Side-chain replacements in a minibinder against phosphoheptose isomerase

The target is phosphoheptose isomerase from Pseudoalteromonas atlantica.

Target sequence: MLESVKANFTESIQTMIASLEELPEPIALATQMMVNALINGNKILSCGNGGSAAHAQSFASQMLNRYERERPSLPAIALSTDTSTMTSIANDYSYDEVFSKQVRALGQTGDILLAISPNGASRSVISAMEAALSRDMTIVALTGLDGGEMAGLLGPNDVEIRVPSSRAVRIHEVHLLVIHNLCEGVDDCLFPETSQE

Starting binder, 93 residues: MSLREKLERQRDFIERMIEFRAFYFERRHGPKEEFSEENFDEITEQFRATLRKLRENGIKHPGYDEELTDEFIEQLAKEFKRLLKEEDERRRR

A model of the two together, with the target as the first chain:
Amino acid sequence: MLESVKANFTESIQTMIASLEELPEPIALATQMMVNALINGNKILSCGNGGSAAHAQSFASQMLNRYERERPSLPAIALSTDTSTMTSIANDYSYDEVFSKQVRALGQTGDILLAISPNGASRSVISAMEAALSRDMTIVALTGLDGGEMAGLLGPNDVEIRVPSSRAVRIHEVHLLVIHNLCEGVDDCLFPETSQE
Amino acid sequence: MSLREKLERQRDFIERMIEFRAFYFERRHGPKEEFSEENFDEITEQFRATLRKLRENGIKHPGYDEELTDEFIEQLAKEFKRLLKEEDERRRR
Repeated sequence: MLESVKANFTESIQTMIASLEELPEPIALATQMMVNALINGNKILSCGNGGSAAHAQSFASQMLNRYERERPSLPAIALSTDTSTMTSIANDYSYDEVFSKQVRALGQTGDILLAISPNGASRSVISAMEAALSRDMTIVALTGLDGGEMAGLLGPNDVEIRVPSSRAVRIHEVHLLVIHNLCEGVDDCLFPETSQE
Repeated sequence: MSLREKLERQRDFIERMIEFRAFYFERRHGPKEEFSEENFDEITEQFRATLRKLRENGIKHPGYDEELTDEFIEQLAKEFKRLLKEEDERRRR
């Protein structure tokens, strides 16, 4: 028990060190893309499955409520939260369409899709990305492994943040740190602290 | 392009930034309390700080063709303050 717990911490630290070498630039770029969308009156839609649905909801919550500092609500919607929407689309069409059907209805030119899949291969997330591109949205993709099919969909105006790990649980840990960086960076750009109160 | 035309291209952006700040200010001063000149200056300085952050990060604002020089930031801040005062007067009506 104790040895496996220590090994998990060690592996997580090693994954974070590798991520520090590769991820700061794409994270900074994704932050700039989000700030640009928000100042243009656009919003961020987020999606993922399982643990990535929790991450998508965490991002939307931290935009709508706050990250750390009190500030105005920022427009973000996680697409996994309305069970009536999710179950009716899954039942009447397919689970592959649960996010893409919402993106087609809600997405507008200049909006951002935050698309989260640790192996880059989730069909419902890939379908959402295709819908986002058809709506002239831009994509921030959180991936891992080799980026999967999601990596192949990205154009020059999109960004991939690919965690250098093959283990989903380690990728999830880094994705949460990425989300915190995105929220913090948006807050720091839009609501920088001043020397005045 | 004239300064006036440059500022008009930025009107939607300025008004959006004013709306973002209305929440913050109402939390500190109440929704119908009259704003002082010092309150307007404080809010305007927050807007200047936002513009400097956008420039530092290379983020292109609406009206892409205009560089965020210190001079243009000050002109945007003056217009922000003018529109902020107009919005405050409208809300107190």

The site on the target combines two helical stretches, Gln32 to Asn40 and Asp188 to Leu190, with loops that include Gly41, Arg69 to Leu74 and Phe191 to Thr194. The binder meets it with two helices and a loop.

All structures here, and all verdicts on whether a change strengthens, weakens or preserves binding, are computed rather than measured. Each mutant carries replacements in the binder and is compared with its parent, the best design up to that point.

1. What does phenylalanine in place of Arg16 do? Predicted affinity is about the same, and the parent stays. On helix 1, the arginine hydrogen-bonds to the backbone of target Ile39 and lies against Ile39, Asn40 and Gly41, whereas the ring only grazes target Leu38 and Leu74. New contacts elsewhere may offset the loss.

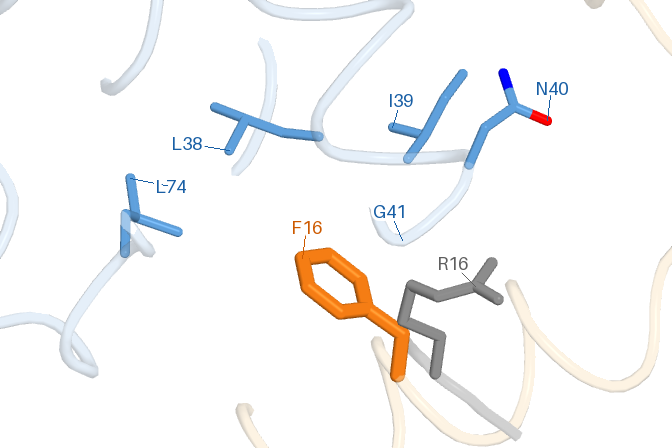
Phenylalanine (orange) in place of Arg16 (gray), with target Leu38, Ile39, Asn40, Gly41 and Leu74 in blue. Dashes in these pictures mark polar contacts in a single prediction; some don't hold up in repeat predictions, and the text doesn't count them.

2. How does the binder fare with tyrosines in place of Phe13 and Phe20? It comes out level in the prediction, so neither is kept. Both helix 1 tyrosines add hydrogen bonds: Tyr13 to the backbone of target Leu190, and Tyr20 to target Arg69 and the backbones of Phe191 and Pro192. However, the binder shifts and loses other contacts, which may cancel the gain.

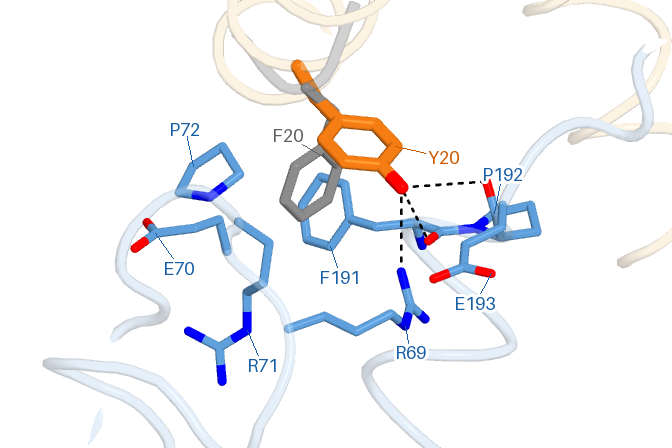
Tyrosine in place of Phe20 near target Arg69, Pro72, Phe191 and Pro192, with the old binder overlaid on the new pose.

3. What follows from leucine in place of Glu45? The modelled interface is no better or worse, and the parent stands. Either side chain on helix 2 merely brushes the target's tail around Thr194 and Gln196, probably leaving leucine little surface to bury.

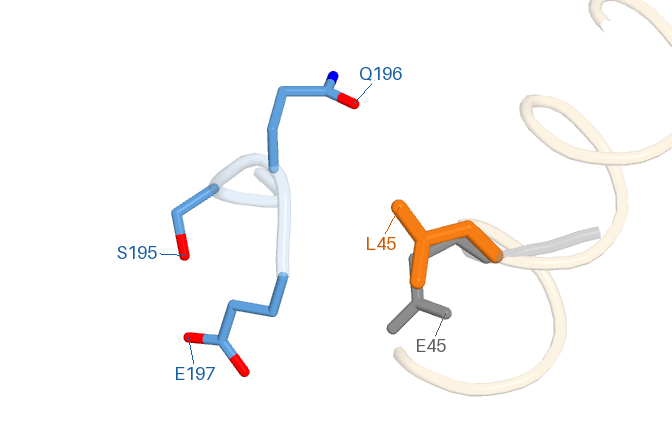
Leucine in place of Glu45, beside target Ser195, Gln196 and Glu197.

4. What happens with leucines in place of Phe20 and Thr50? Predicted affinity is higher, and this mutant becomes the parent. Leu20 still touches target Phe191 but trades Leu74 for Pro72. On helix 2, Leu50 rests on target Leu190 without the threonine's hydrogen bond to that residue's backbone. Binder Tyr24 and Leu54 also gain nonpolar contacts. A better hydrophobic fit is plausible, though neither replacement can be credited alone.

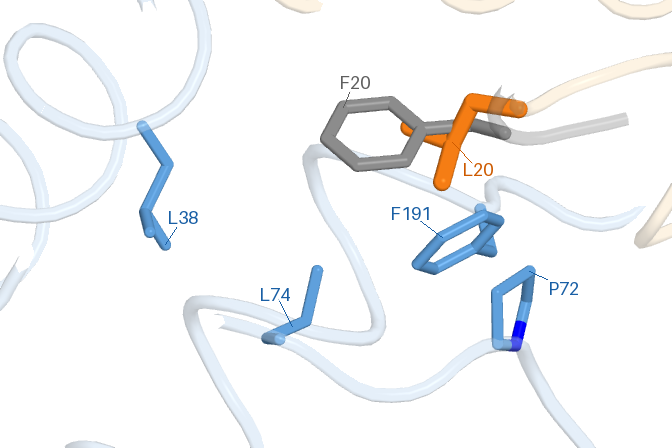
Leucine in place of Phe20, with target Leu38, Pro72, Leu74 and Phe191.

5. How do histidine in place of Arg21, glutamate in place of Phe23 and aspartate in place of Gln46 perform together? The mutant comes out far ahead in the prediction, and all three carry forward. On helix 1, His21 retains the hydrogen bond to the backbone of target Leu190 and the contact with Phe191, while Glu23 still meets target Pro72. Asp46, on helix 2, has no lasting contact. Such similar contacts do not explain so large a gain.

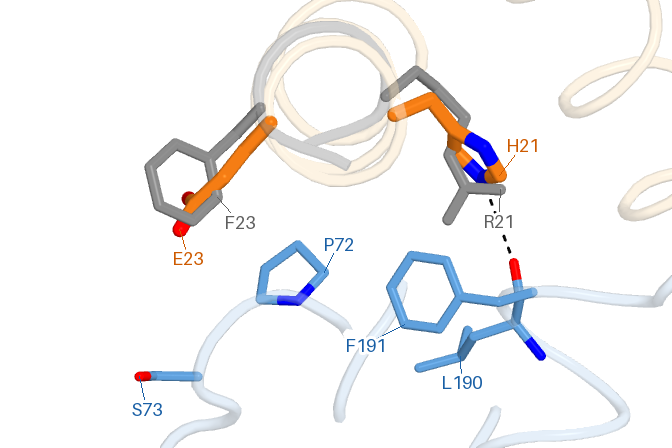
Histidine in place of Arg21 and glutamate in place of Phe23, with target Pro72, Ser73, Leu190 and Phe191.

6. Does methionine in place of Phe13 matter? Predicted affinity hardly moves, so phenylalanine remains. The ring sits against target Ile39, which methionine only skims, suggesting that looser packing here is tolerated.

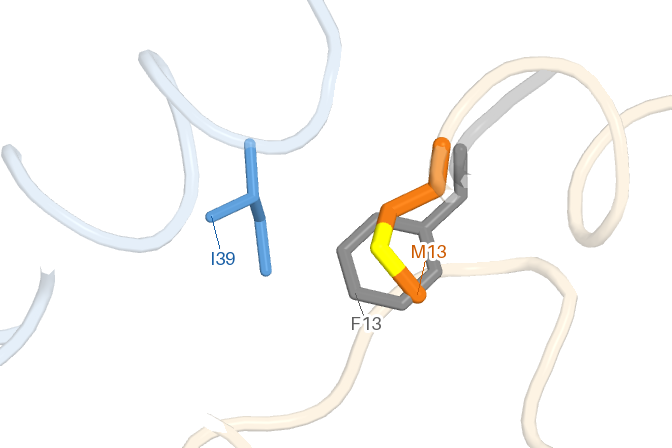
Methionine in place of Phe13, next to target Ile39.

7. What about phenylalanine in place of Arg16 with valine in place of Ile59? The modelled interface deteriorates slightly, and the pair is dropped. Phe16 contacts target Ile39 and Gly41 but cannot supply the arginine's hydrogen bond. In the binder's loop, Val59 still meets target Gln32, Val35 and Asn36. The lost bond may contribute, but Phe16 alone is neutral in mutant 1, so the cause is uncertain.

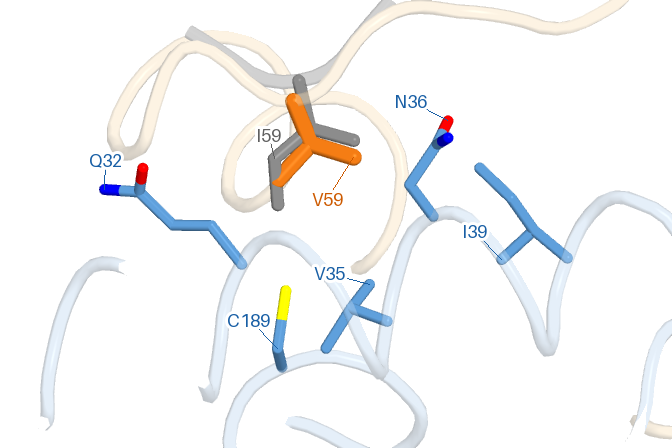
Valine in place of Ile59, with target Gln32, Val35 and Asn36.

8. Where does methionine in place of Leu50 leave the design? It comes out slightly ahead in the prediction and becomes the parent. Both side chains lean on target Leu190, and binder His21 loses its hydrogen bond to that residue's backbone. Flexible methionine may fit a little better, though the contacts show no clear reason.

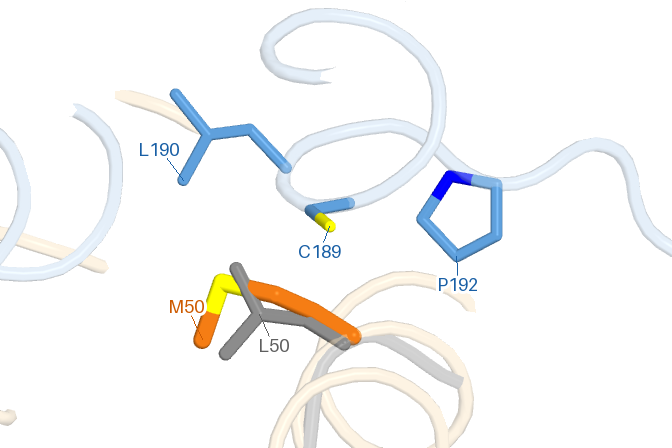
Methionine in place of Leu50, with target Cys189, Leu190 and Pro192.

9. What is the effect of leucine in place of His61? Predicted affinity is slightly higher, and the leucine is kept. Neither residue at this loop position touches the target consistently, so the contacts leave the gain unexplained.

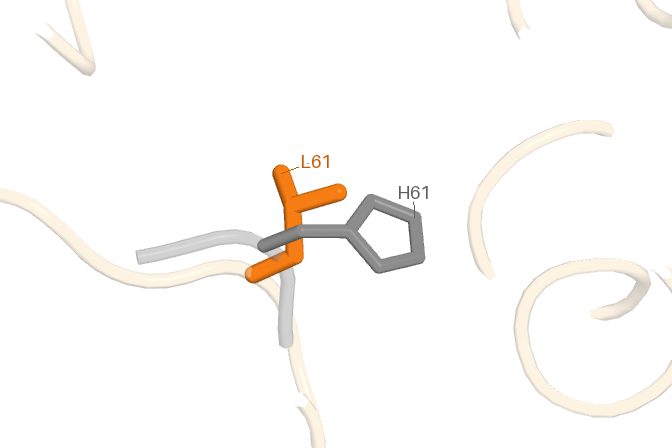
Leucine in place of His61, with no target residue near enough to draw.

10. How do isoleucine in place of Arg16 and arginine in place of Asn57 compare with the parent? The prediction is essentially a tie, and neither is adopted. Ile16 loses the hydrogen bond to target Ile39 and makes only glancing contact. On helix 2, residue 57 bonds to target Gln32 through its own backbone, which arginine can do as well. Hydrogen bonds gained by binder His21 and Arg27 may compensate for the loss.

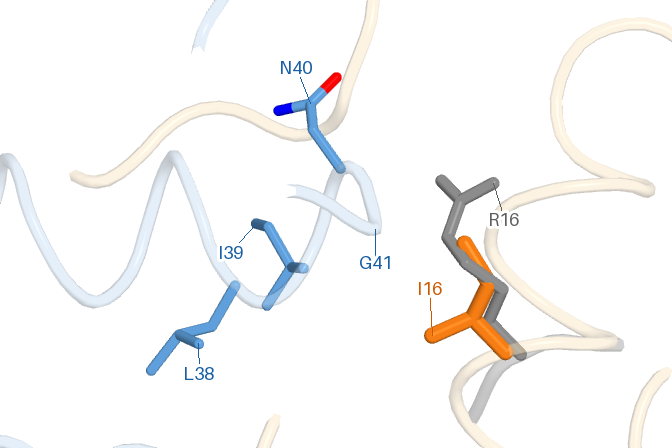
Isoleucine in place of Arg16, facing target Leu38, Ile39, Asn40 and Gly41.

11. What does leucine in place of Tyr24 bring? Predicted affinity is lower, so tyrosine stays. From helix 1, it hydrogen-bonds to target Arg69 and lies against Arg71, Pro72 and Phe191. Leucine keeps those packing partners but lacks both hydroxyl and ring, and either loss could matter. Like charges also draw close across the interface.

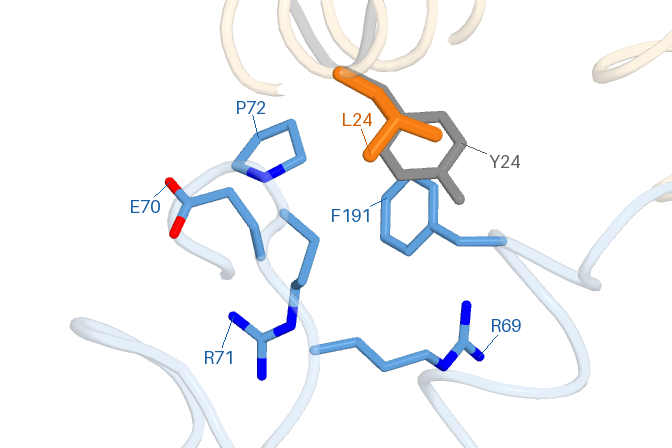
Leucine in place of Tyr24, with target Arg69, Arg71, Pro72 and Phe191.

12. And phenylalanine in place of Tyr24? The modelled interface holds about steady, and the parent is unchanged. Phenylalanine also loses the bond to target Arg69 while meeting Arg71, Pro72 and Phe191. Set beside leucine, this suggests that the broad aromatic ring, well suited to lying against proline and phenylalanine, matters more than the hydroxyl.

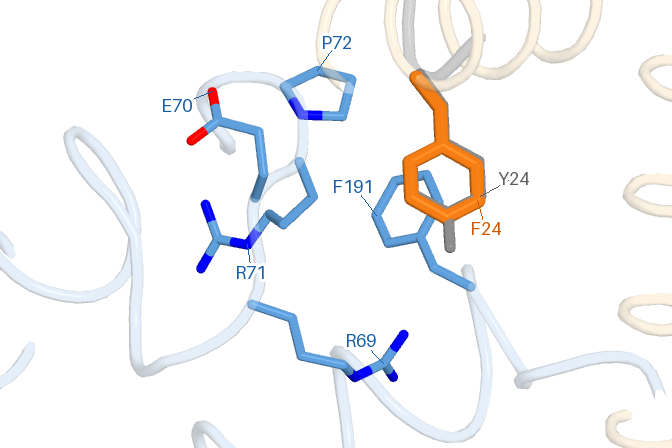
Phenylalanine in place of Tyr24, with target Arg69, Arg71, Pro72 and Phe191.

13. How does valine in place of Ile59 do alone? Predicted affinity is much the same, and isoleucine remains. Although one carbon smaller, valine reaches the same target residues, Gln32, Val35 and Asn36. It therefore seems unlikely to account by itself for the small decline in mutant 7.

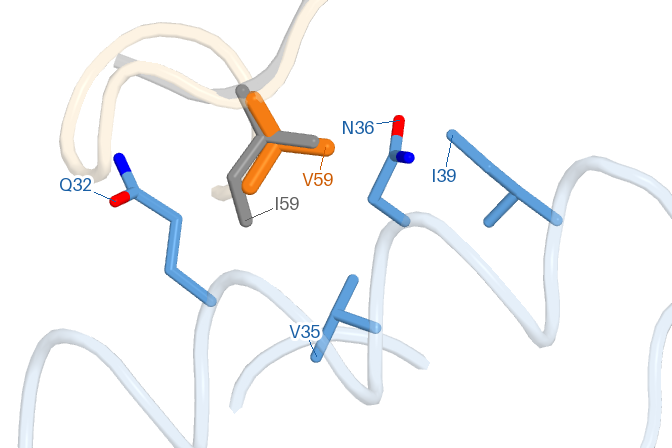
Valine in place of Ile59, beside target Gln32, Val35, Asn36 and Ile39.

14. What comes of aspartate in place of Tyr24 with valine in place of Asp46? This mutant falls behind in the prediction and is set aside. Asp24 still touches target Pro72 and Phe191 but loses Arg69 and Arg71, while Val46 settles against target Thr194. Binder Arg27 also loses its salt bridge to target Glu70. The missing ring is a likely contributor, though its effect is not isolated.

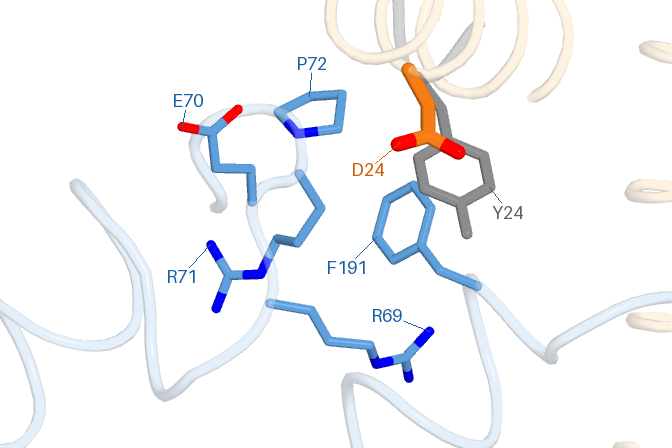
Aspartate in place of Tyr24, with target Arg69, Glu70, Arg71, Pro72 and Phe191.

15. Does glutamate in place of Ile59 change things? The mutant comes out about even in the prediction and is not kept. Glutamate holds on to target Gln32 but gives up Val35 and Asn36. New polar contacts, including a salt bridge from binder Arg28 to target Glu197, may make up the difference.

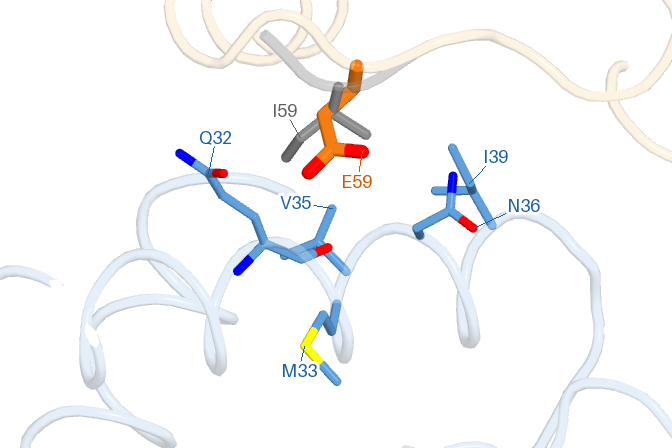
Glutamate in place of Ile59, near target Gln32, Val35 and Asn36.

16. What results from tyrosines in place of His21 and Glu23, plus aspartate in place of Tyr24? The modelled interface deteriorates, and the parent stays. Tyr21 adds a hydrogen bond to the backbone of target Leu190, and Tyr23 maintains contact with target Pro72, but Asp24 again loses target Arg69 and Arg71. This fits a need for a ring at binder position 24, although three simultaneous replacements cannot prove it.

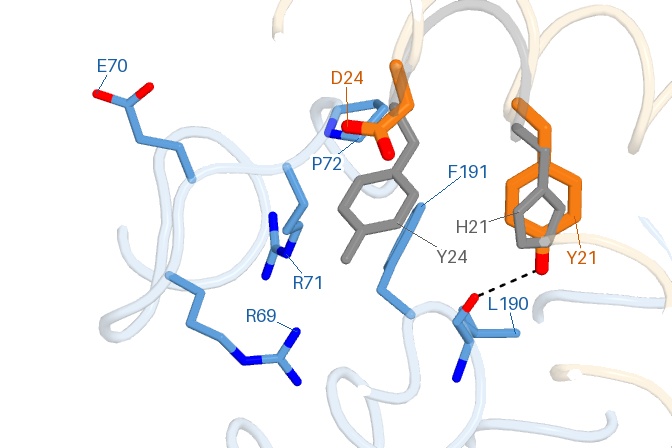
Aspartate in place of Tyr24 and tyrosine in place of His21, with target Arg69, Arg71, Pro72, Leu190 and Phe191.

17. How does tryptophan in place of Phe13 work with asparagine in place of Asp46? Predicted affinity is slightly lower, and neither is retained. Trp13 adds a hydrogen bond to the backbone of target Ile39, and Asn46 adds one to target Thr194. Yet binder Arg16 loses its packing against target Asn40 and Gly41, perhaps crowded by the larger ring.

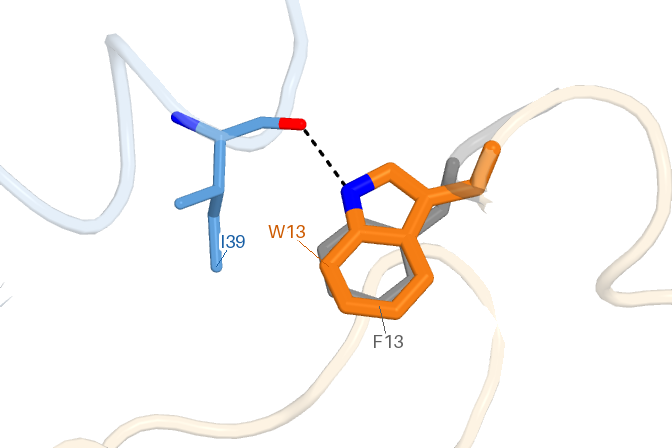
Tryptophan in place of Phe13, next to target Ile39.

The best design is mutant 9, far ahead of the start in the prediction and with a confidently modelled interface. Its replacements leave Leu20, His21, Glu23, Asp46, Met50 and Leu61 in the binder.

Final sequence: MSLREKLERQRDFIERMIELHAEYFERRHGPKEEFSEENFDEITEDFRAMLRKLRENGIKLPGYDEELTDEFIEQLAKEFKRLLKEEDERRRR

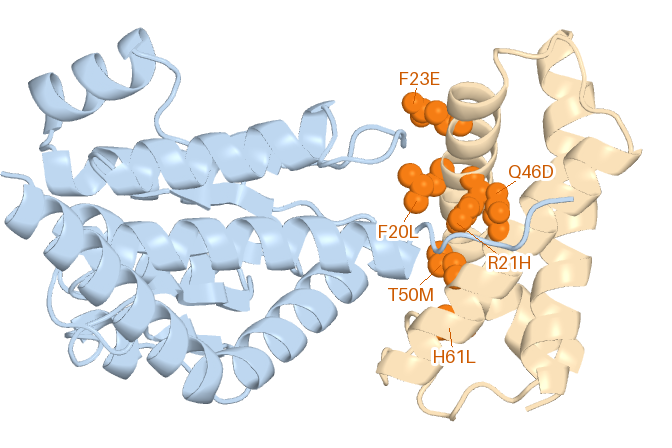
The final complex, with the target pale blue, the binder pale orange and side chains that differ from the start as orange spheres.

The predictions favor a binder that covers target Pro72, Leu190 and Phe191 with an aromatic ring at position 24 and nonpolar side chains at 20 and 50, here leucine and methionine. They strongly favor binder His21, Glu23 and Asp46 as a set, and Leu61 slightly. Around this center, binder Phe13, Met17 and Pro62 cover target Ile39, binder Arg16 bonds to its backbone, and binder Arg27 pairs with target Glu70. Binder position 59 accepts isoleucine, valine or glutamate. The predictions argue against giving up the ring at position 24, and against choosing side chains merely to add hydrogen bonds, since the mutants with tyrosine or tryptophan at 13, 20 or 21 gain such bonds without higher predicted affinity.